# Designing a minibinder against a Nudix hydrolase domain

An exposed tryptophan marks the site on our target, a eukaryotic Nudix hydrolase domain-containing protein. It sits on a strand near a methionine, a phenylalanine and several arginines. The binder is a helical miniprotein of 80 residues.

Target sequence: MDPRWTKETGCPTWGFSIVICRNAQNKYLAVNETRDRGWWVPGGRLEPGEDFFQAAHRETKEEAGIDISIKGILRVEYSPMGRAGARQRVIFYAEPADESQAPKSQADEESLEARWVSVEEFMALGKLRGGELVEWGRYLDAGGAVYPREVLADEGDEVWAPTG

Starting binder sequence: MRRRRRESRSQRRRRRLAEREERRADVDDDDKEMLRVFLAWVASPDFPPADLRRAESAAQDLFNPDLARAFIAELREAMR

The predicted pose of the binder on its target:
Amino acid sequence: MDPRWTKETGCPTWGFSIVICRNAQNKYLAVNETRDRGWWVPGGRLEPGEDFFQAAHRETKEEAGIDISIKGILRVEYSPMGRAGARQRVIFYAEPADESQAPKSQADEESLEARWVSVEEFMALGKLRGGELVEWGRYLDAGGAVYPREVLADEGDEVWAPTG
Amino acid sequence: MRRRRRESRSQRRRRRLAEREERRADVDDDDKEMLRVFLAWVASPDFPPADLRRAESAAQDLFNPDLARAFIAELREAMR
């Protein structure tokens, strides 16, 4: 039998926030994940009751020890997993809320450490979980567009961007 | 004569992955549904080899490091 979602079962979709955070020195926030998963960016699955912005803030604080300011959205990915469900990733562009913050330096259950790295430094770190930092870092280094964070909104939010 | 046996690789992969999930006493209902959806995708007879990288990426997103590594290993083995 070919499993598929139905009107009765709904369409399961799991949400994830991914954060590309760049500081004033044009370095990107990398996280060395536990249990030999390798270096990546802050990110993870939404918890019950969270929106994508809340998950982005929580994951970056947990994994890297950094409070961020989300400046925009790089991409929204909706990826069917066969016919029974999907995952949705929102890839944010962020900057540290305070440039003086030190990334996490002591391991815990969330991560081993975090660092500010250039794209080239990231590629030299050893084991990499994925390529998002390289792809989006190169895009941003080349002056790539960042879309307004307001493109991701709740139904009741205003349709225009407030000033400032 | 139908060739139902042709999909034994996918059935074997699904069984092995399901057996790993059954050993996990601490998996909540949402994680079980997520696992069910993932397995239905990657064990499907229609799963194209071109989707392998996407399935590996999904495994990394959906599962803890040990389980993700196990799924990725099984996916690569099945494509031999």
């Amino acid at each position: 039998m070919d499993p598929r979602w139905t009107k009765e079962t709904g369409c399961p979709t799991w949400g994830f926030s991914i954060v590309i955070c760049r500081n004033a020195q044009n370095k990107y926030l990398a996280v060395n994940e536990t249990r030999d998963r390798g270096w990546w960016v802050p990110g993870g699955r939404l918890e019950p009751g969270e929106d994508f912005f809340q998950a982005a803030h929580r994951e970056t604080k947990e994994e890297a020890g950094i409070d961020i300011s989300i400046k925009g959205i790089l991409r929204v990915e909706y990826s069917p997993m066969g016919r029974a469900g999907a995952r949705q990733r929102v890839i944010f562009y962020a900057e540290p809320a305070d440039e003086s913050q030190a990334p996490k330096s002591q391991a815990d259950e969330e991560s081993l450490e975090a660092r500010w790295v250039s794209v080239e430094e990231f590629m030299a770190l050893g084991k990499l979980r994925g390529g998002e930092l390289v792809e989006w870092g190169r895009y941003l280094d080349a002056g790539g567009a960042v879309y307004p964070r307001e493109v991701l909104a709740d139904e009741g939010d205003e349709v225009w961007a407030p000033t400032g | 004569m139908r060739r139902r046996r042709r999909e034994s690789r996918s059935q074997r992969r699904r069984r092995r992955l399901a057996e790993r999930e059954e050993r996990r006493a601490d998996v909540d209902d949402d994680d079980k549904e997520m696992l069910r959806v993932f397995l239905a995708w990657v064990a499907s007879p229609d799963f194209p080899p071109a989707d392998l990288r996407r399935a590996e990426s999904a495994a990394q997103d959906l599962f803890n490091p040990d389980l993700a590594r196990a799924f990725i290993a099984e996916l690569r083995e099945a494509m031999r």

Every structure and outcome here is a computed prediction, with no binding measurement behind it. Each candidate makes substitutions in the binder and is compared with the incumbent, the best design so far, beginning with the starting sequence.

## Arg54Ser and Asp61Ala

Problem: What happens when helix 3 loses two charges through Arg54Ser and Asp61Ala?

Solution: Predicted binding is far weaker, and the model cannot place the binder reliably. In the incumbent, Asp61 forms salt bridges with target Arg87, Arg89 and Arg129, while Arg54 only grazes the target. The lost acid is the likelier cause, though the substitutions are not tested separately.

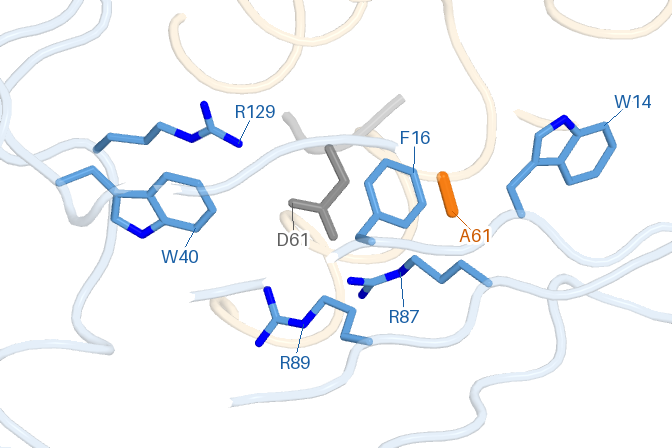
Asp61Ala laid onto the incumbent's pose near target Phe16, Arg87, Arg89 and Arg129, with the old side chain gray, the new one orange and target residues blue. The close-ups each come from a single predicted structure, whose polar contacts are dashed; the text goes by what most predictions agree on, which may be fewer bonds.

## Leu62Ala

Problem: How does Leu62Ala, also in helix 3, fare?

Solution: The candidate is predicted to bind more weakly. Leucine rests against target Phe16 and Met81, whereas alanine makes no lasting contact, and binder Gln60 also lets go of target Arg129. A methyl group seems too small here.

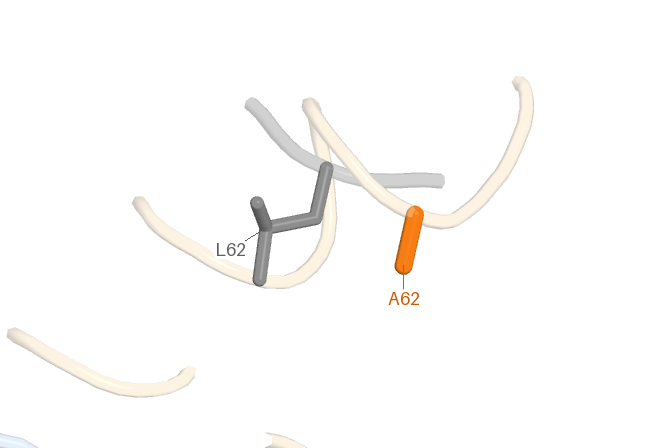
Leu62Ala with the old binder laid onto the new pose, and no target residue close enough to draw.

## Met34Lys and Ala68Lys

Problem: What follows from Met34Lys in helix 2 together with Ala68Lys in helix 4?

Solution: Predicted affinity decreases sharply, and no dependable pose emerges. Binder Met34 lies against target Trp14 and Arg45, and Ala68 brushes target Arg37. Either lysine could be repelled by the nearby arginine.

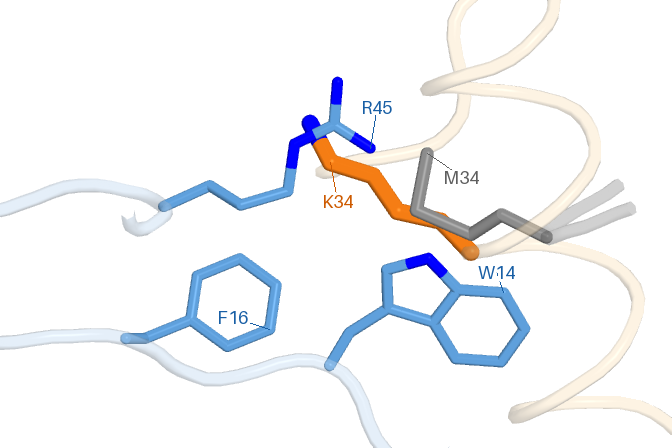
Met34Lys laid onto the incumbent's pose, with target Trp14, Phe16 and Arg45.

## Ala58Glu and Asn64Tyr

Problem: What do Ala58Glu in helix 3 and Asn64Tyr in the following loop do?

Solution: The pair is predicted to be strongly deleterious, leaving the binder's placement uncertain. Ala58 touches target Arg87, and the backbone of Asn64 hydrogen-bonds to target Arg37. Glutamate might seem a natural partner for arginine, but the spot also borders nonpolar target Met81. Either substitution could be responsible.

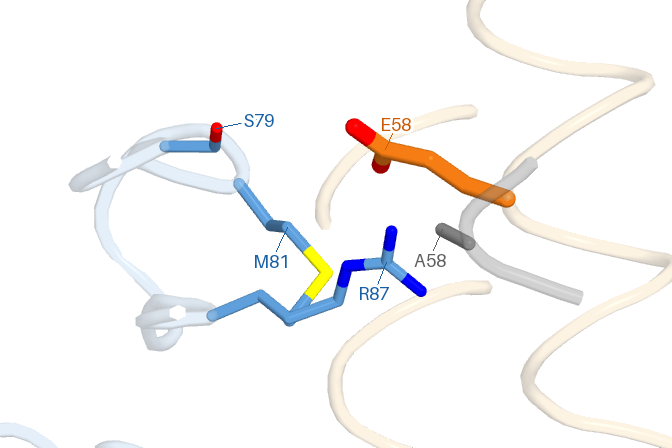
Ala58Glu with target Ser79, Met81 and Arg87.

## Val37Gly

Problem: What is the effect of Val37Gly in helix 2?

Solution: The modelled interaction gets much weaker, with no trustworthy pose. The valine nestles among target Trp14, Met81, Ala84 and Gly85. Glycine probably leaves that patch uncovered and may loosen the helix too.

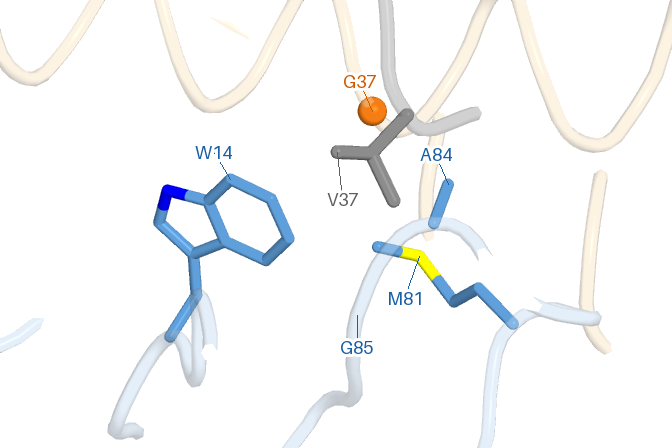
Val37Gly with target Trp14, Met81, Ala84 and Gly85.

## Phe63Tyr

Problem: What does Phe63Tyr, which adds a hydroxyl in the loop after helix 3, change?

Solution: Predicted binding is weaker. The pose shifts, this residue's backbone hydrogen bond moves from target Arg37 to Arg35, and the tyrosine meets target Arg45. Although new contacts form elsewhere, binder Ser57 and Asp61 lose their links to target Arg87 and Arg89, respectively, which may outweigh the gains.

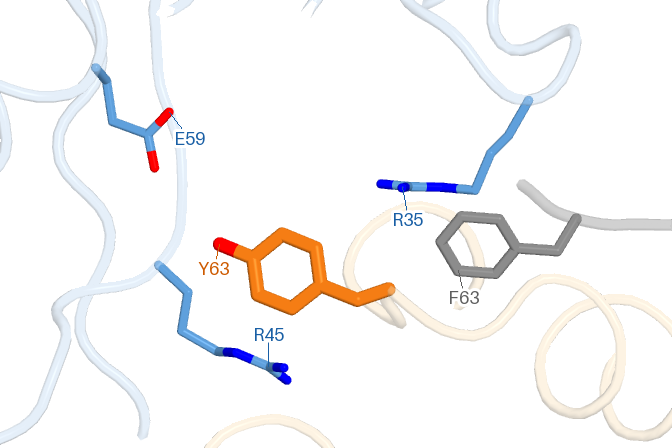
Phe63Tyr with the old binder laid onto the new pose, beside target Arg35, Arg45 and Glu59.

## Ala58Glu and Pro65Asp

Problem: How does Ala58Glu fare alongside Pro65Asp, at the start of helix 4?

Solution: This candidate is predicted to bind far more weakly, and its pose is unresolved. The incumbent's Pro65 leans on target Arg35 and Arg37, and Ala58 on target Arg87. Placing acids near arginines is evidently not enough, although the blame cannot be divided.

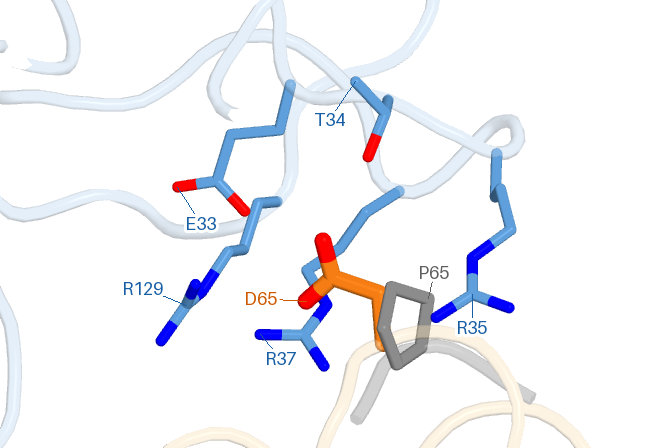
Pro65Asp laid onto the incumbent's pose, with target Arg35, Arg37 and Arg129.

## Asn64Trp

Problem: What comes of putting a large ring in the loop with Asn64Trp?

Solution: Predicted affinity decreases. Tryptophan settles against target Arg35 and the pose shifts. The backbone hydrogen bonds from binder positions 60 and 64 to target Arg37 disappear, as does the bond from Ser57 to target Arg87. The bulk appears to displace useful polar contacts.

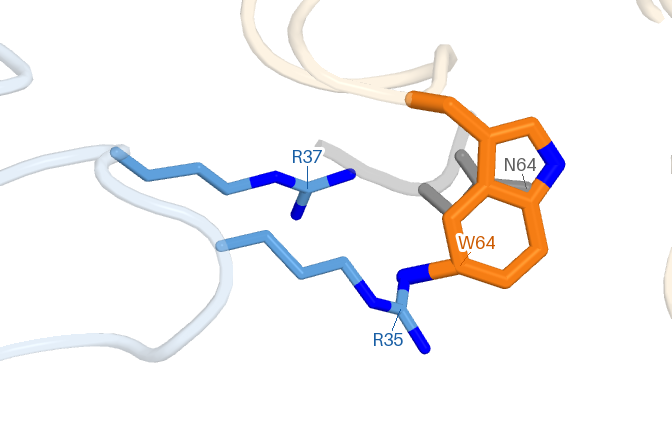
Asn64Trp with target Arg35 and Arg37.

## Met34Tyr and Ala58Leu

Problem: What happens when Met34Tyr and Ala58Leu alter helices 2 and 3 together?

Solution: The pair is predicted to be beneficial, and this candidate becomes the incumbent. Tyr34 keeps target Trp14 and exchanges Arg45 for Phe16 and Met81, while Leu58 adds target Met81 to its contact with Arg87. The pose shifts, and binder Asp28 gains a salt bridge to target Arg35. Fuller coverage of the nonpolar patch is a plausible reason, but neither substitution can be credited alone.

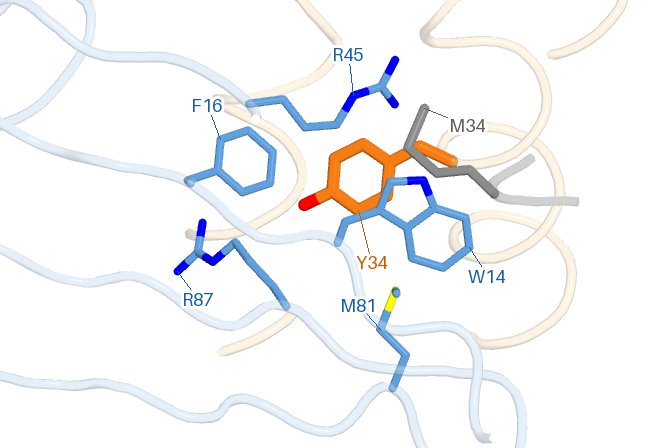
Met34Tyr with target Trp14, Phe16, Arg45, Met81 and Arg87.

## Pro65Val

Problem: With Tyr34 and Leu58 carried forward, what does Pro65Val do?

Solution: The modelled interaction gets far weaker. Proline now sits against target Arg37 and Lys127; valine keeps Lys127 but swaps Arg37 for Arg129, and binder Asp28 loses its salt bridge. Proline's rigid ring may help set the start of helix 4.

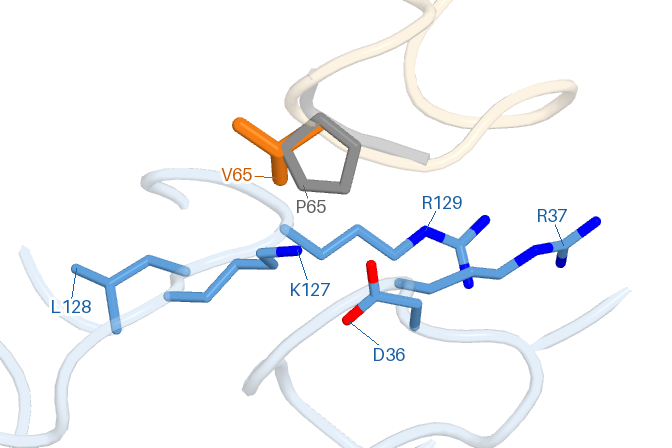
Pro65Val with target Asp36, Arg37, Lys127 and Arg129.

## Val37Asp

Problem: How does an acid fare in helix 2, through Val37Asp?

Solution: Predicted binding is much weaker. Aspartate gains a salt bridge to target Arg4 and a hydrogen bond to target Trp14, but gives up valine's contact with target Met81. The new bonds probably cannot repay the cost of pulling a charge out of water onto a nonpolar surface.

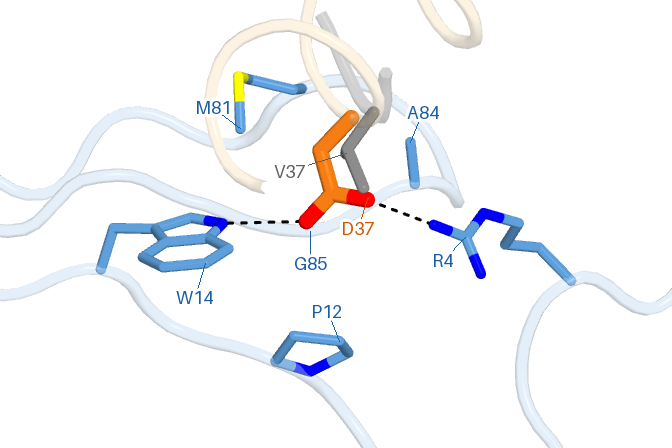
Val37Asp with target Arg4, Trp14, Met81 and Ala84.

## Leu62Phe

Problem: What does Leu62Phe do at the end of helix 3?

Solution: The candidate is predicted to bind more tightly and takes over as incumbent. In the shifted pose, leucine only skims target Arg37; with phenylalanine, the backbone hydrogen-bonds to it. Binder Asn64 gains a hydrogen bond to target Asp36, while Asp61 leaves target Phe16. The ring makes no steady target contact itself, so it may help by positioning the backbone.

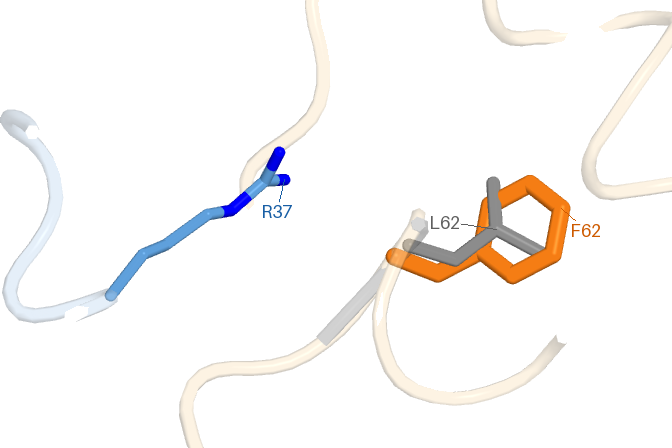
Leu62Phe with target Arg37.

## Pro45Lys and Arg54Asn

Problem: With Phe62 also in place, what follows from Pro45Lys, in a binder loop, and Arg54Asn?

Solution: Predicted affinity decreases steeply, and the model finds no convincing pose. Binder Pro45 has no lasting target contact, but Arg54 now lies along target Ser79 and Pro80 and hydrogen-bonds to the Pro80 backbone. Asparagine may be too short for this, or losing proline may disturb the fold.

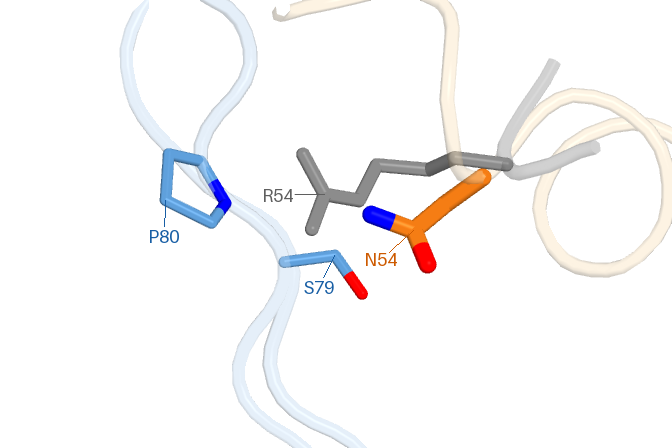
Arg54Asn with target Ser79 and Pro80.

## Asp31Glu

Problem: What is the effect of lengthening an acid in helix 2 with Asp31Glu?

Solution: The substitution is predicted to be about neutral, and the incumbent stays. This position's salt bridge moves from target Arg45 to Arg35. Meanwhile, binder Asp30 picks up Arg45 and Asp26 releases Arg35, so the acids seem simply to trade partners.

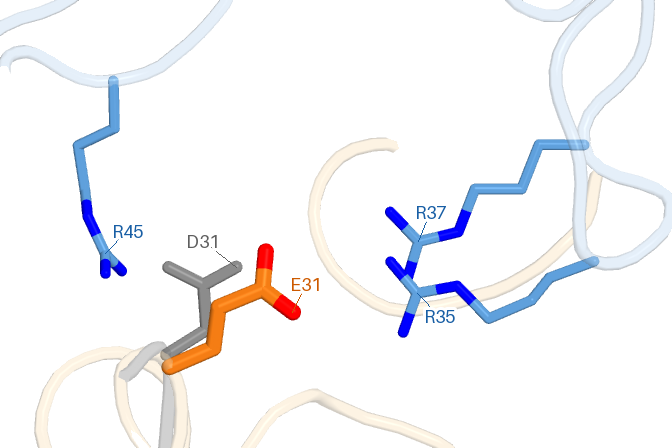
Asp31Glu with target Arg35, Arg37 and Arg45.

## Phe63Asp

Problem: How does exchanging a ring for an acid with Phe63Asp turn out?

Solution: It is predicted to be highly deleterious. Phenylalanine hardly reaches target Arg37, whereas aspartate forms salt bridges with both Arg35 and Arg37. However, binder Asp26 and Asp28 lose Arg35, and Asp61 loses its backbone bond to Arg37. The new acid may compete with existing ones, and the ring may have supported the binder's own structure.

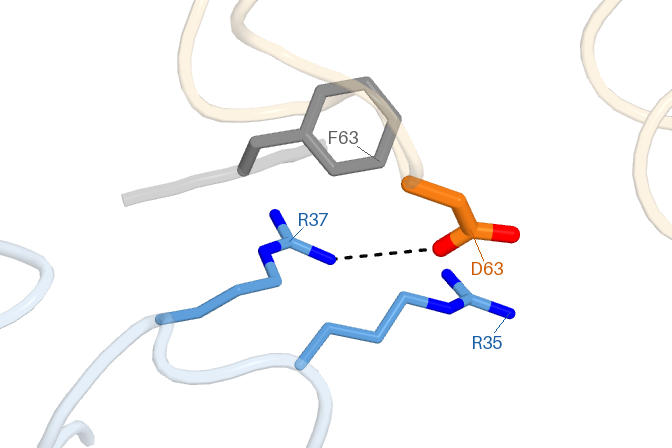
Phe63Asp with the old binder laid onto the new pose, beside target Arg35 and Arg37.

## Phe38Leu

Problem: What does Phe38Leu in helix 2 change?

Solution: The modelled interaction gets much weaker. Both side chains touch target Met81. Binder Asp26 loses target Arg35, and Pro65 moves from target Lys127 to Arg129, but these contacts do not readily explain so large an effect.

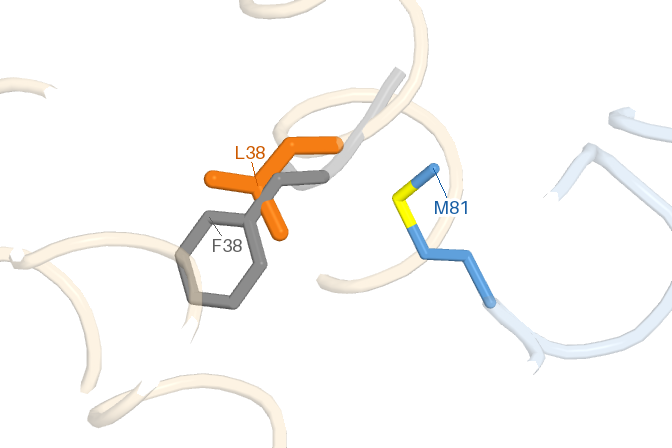
Phe38Leu with target Met81.

## What this target wants from a binder

The best design carries Met34Tyr, Ala58Leu and Leu62Phe. Its predicted binding is far stronger than that of the starting design, and its interface is modelled with confidence.

Final binder sequence: MRRRRRESRSQRRRRRLAEREERRADVDDDDKEYLRVFLAWVASPDFPPADLRRAESLAQDFFNPDLARAFIAELREAMR

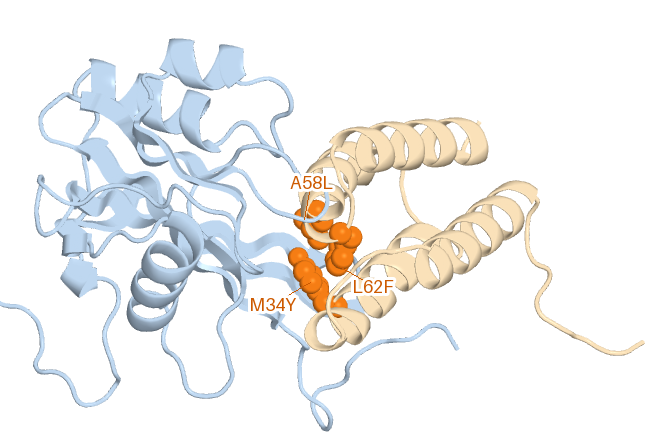
The final complex, with the target pale blue, the binder pale orange and the side chains that differ from the start shown as orange spheres.

The predictions favor a nonpolar center covering target Trp14, Phe16 and Met81. The binder supplies it with Tyr34 and Leu58, supported only as a pair, along with Val37, Phe38 and Trp41. Position 37 favors a compact hydrophobic side chain over glycine or an acid, and position 38 favors phenylalanine over leucine.

Around that center, the favored design matches acids to the target's arginines: Asp26 and Asp28 to Arg35, Asp31 to Arg45, and Asp61 to Arg87 and Arg129. Glutamate serves about equally well at position 31. Binder Arg54 reaches the backbone of target Pro80 and looks worth keeping, though it is never changed alone.

Near target Asp36 and Arg37, the predictions favor preserving the binder's turn, with a large hydrophobic residue at 62, phenylalanine at 63, a small polar residue at 64 and proline at 65. They disfavor shrinking the nonpolar center, crowding position 64, and replacing hydrophobic residues with charged ones, even when a new salt bridge results.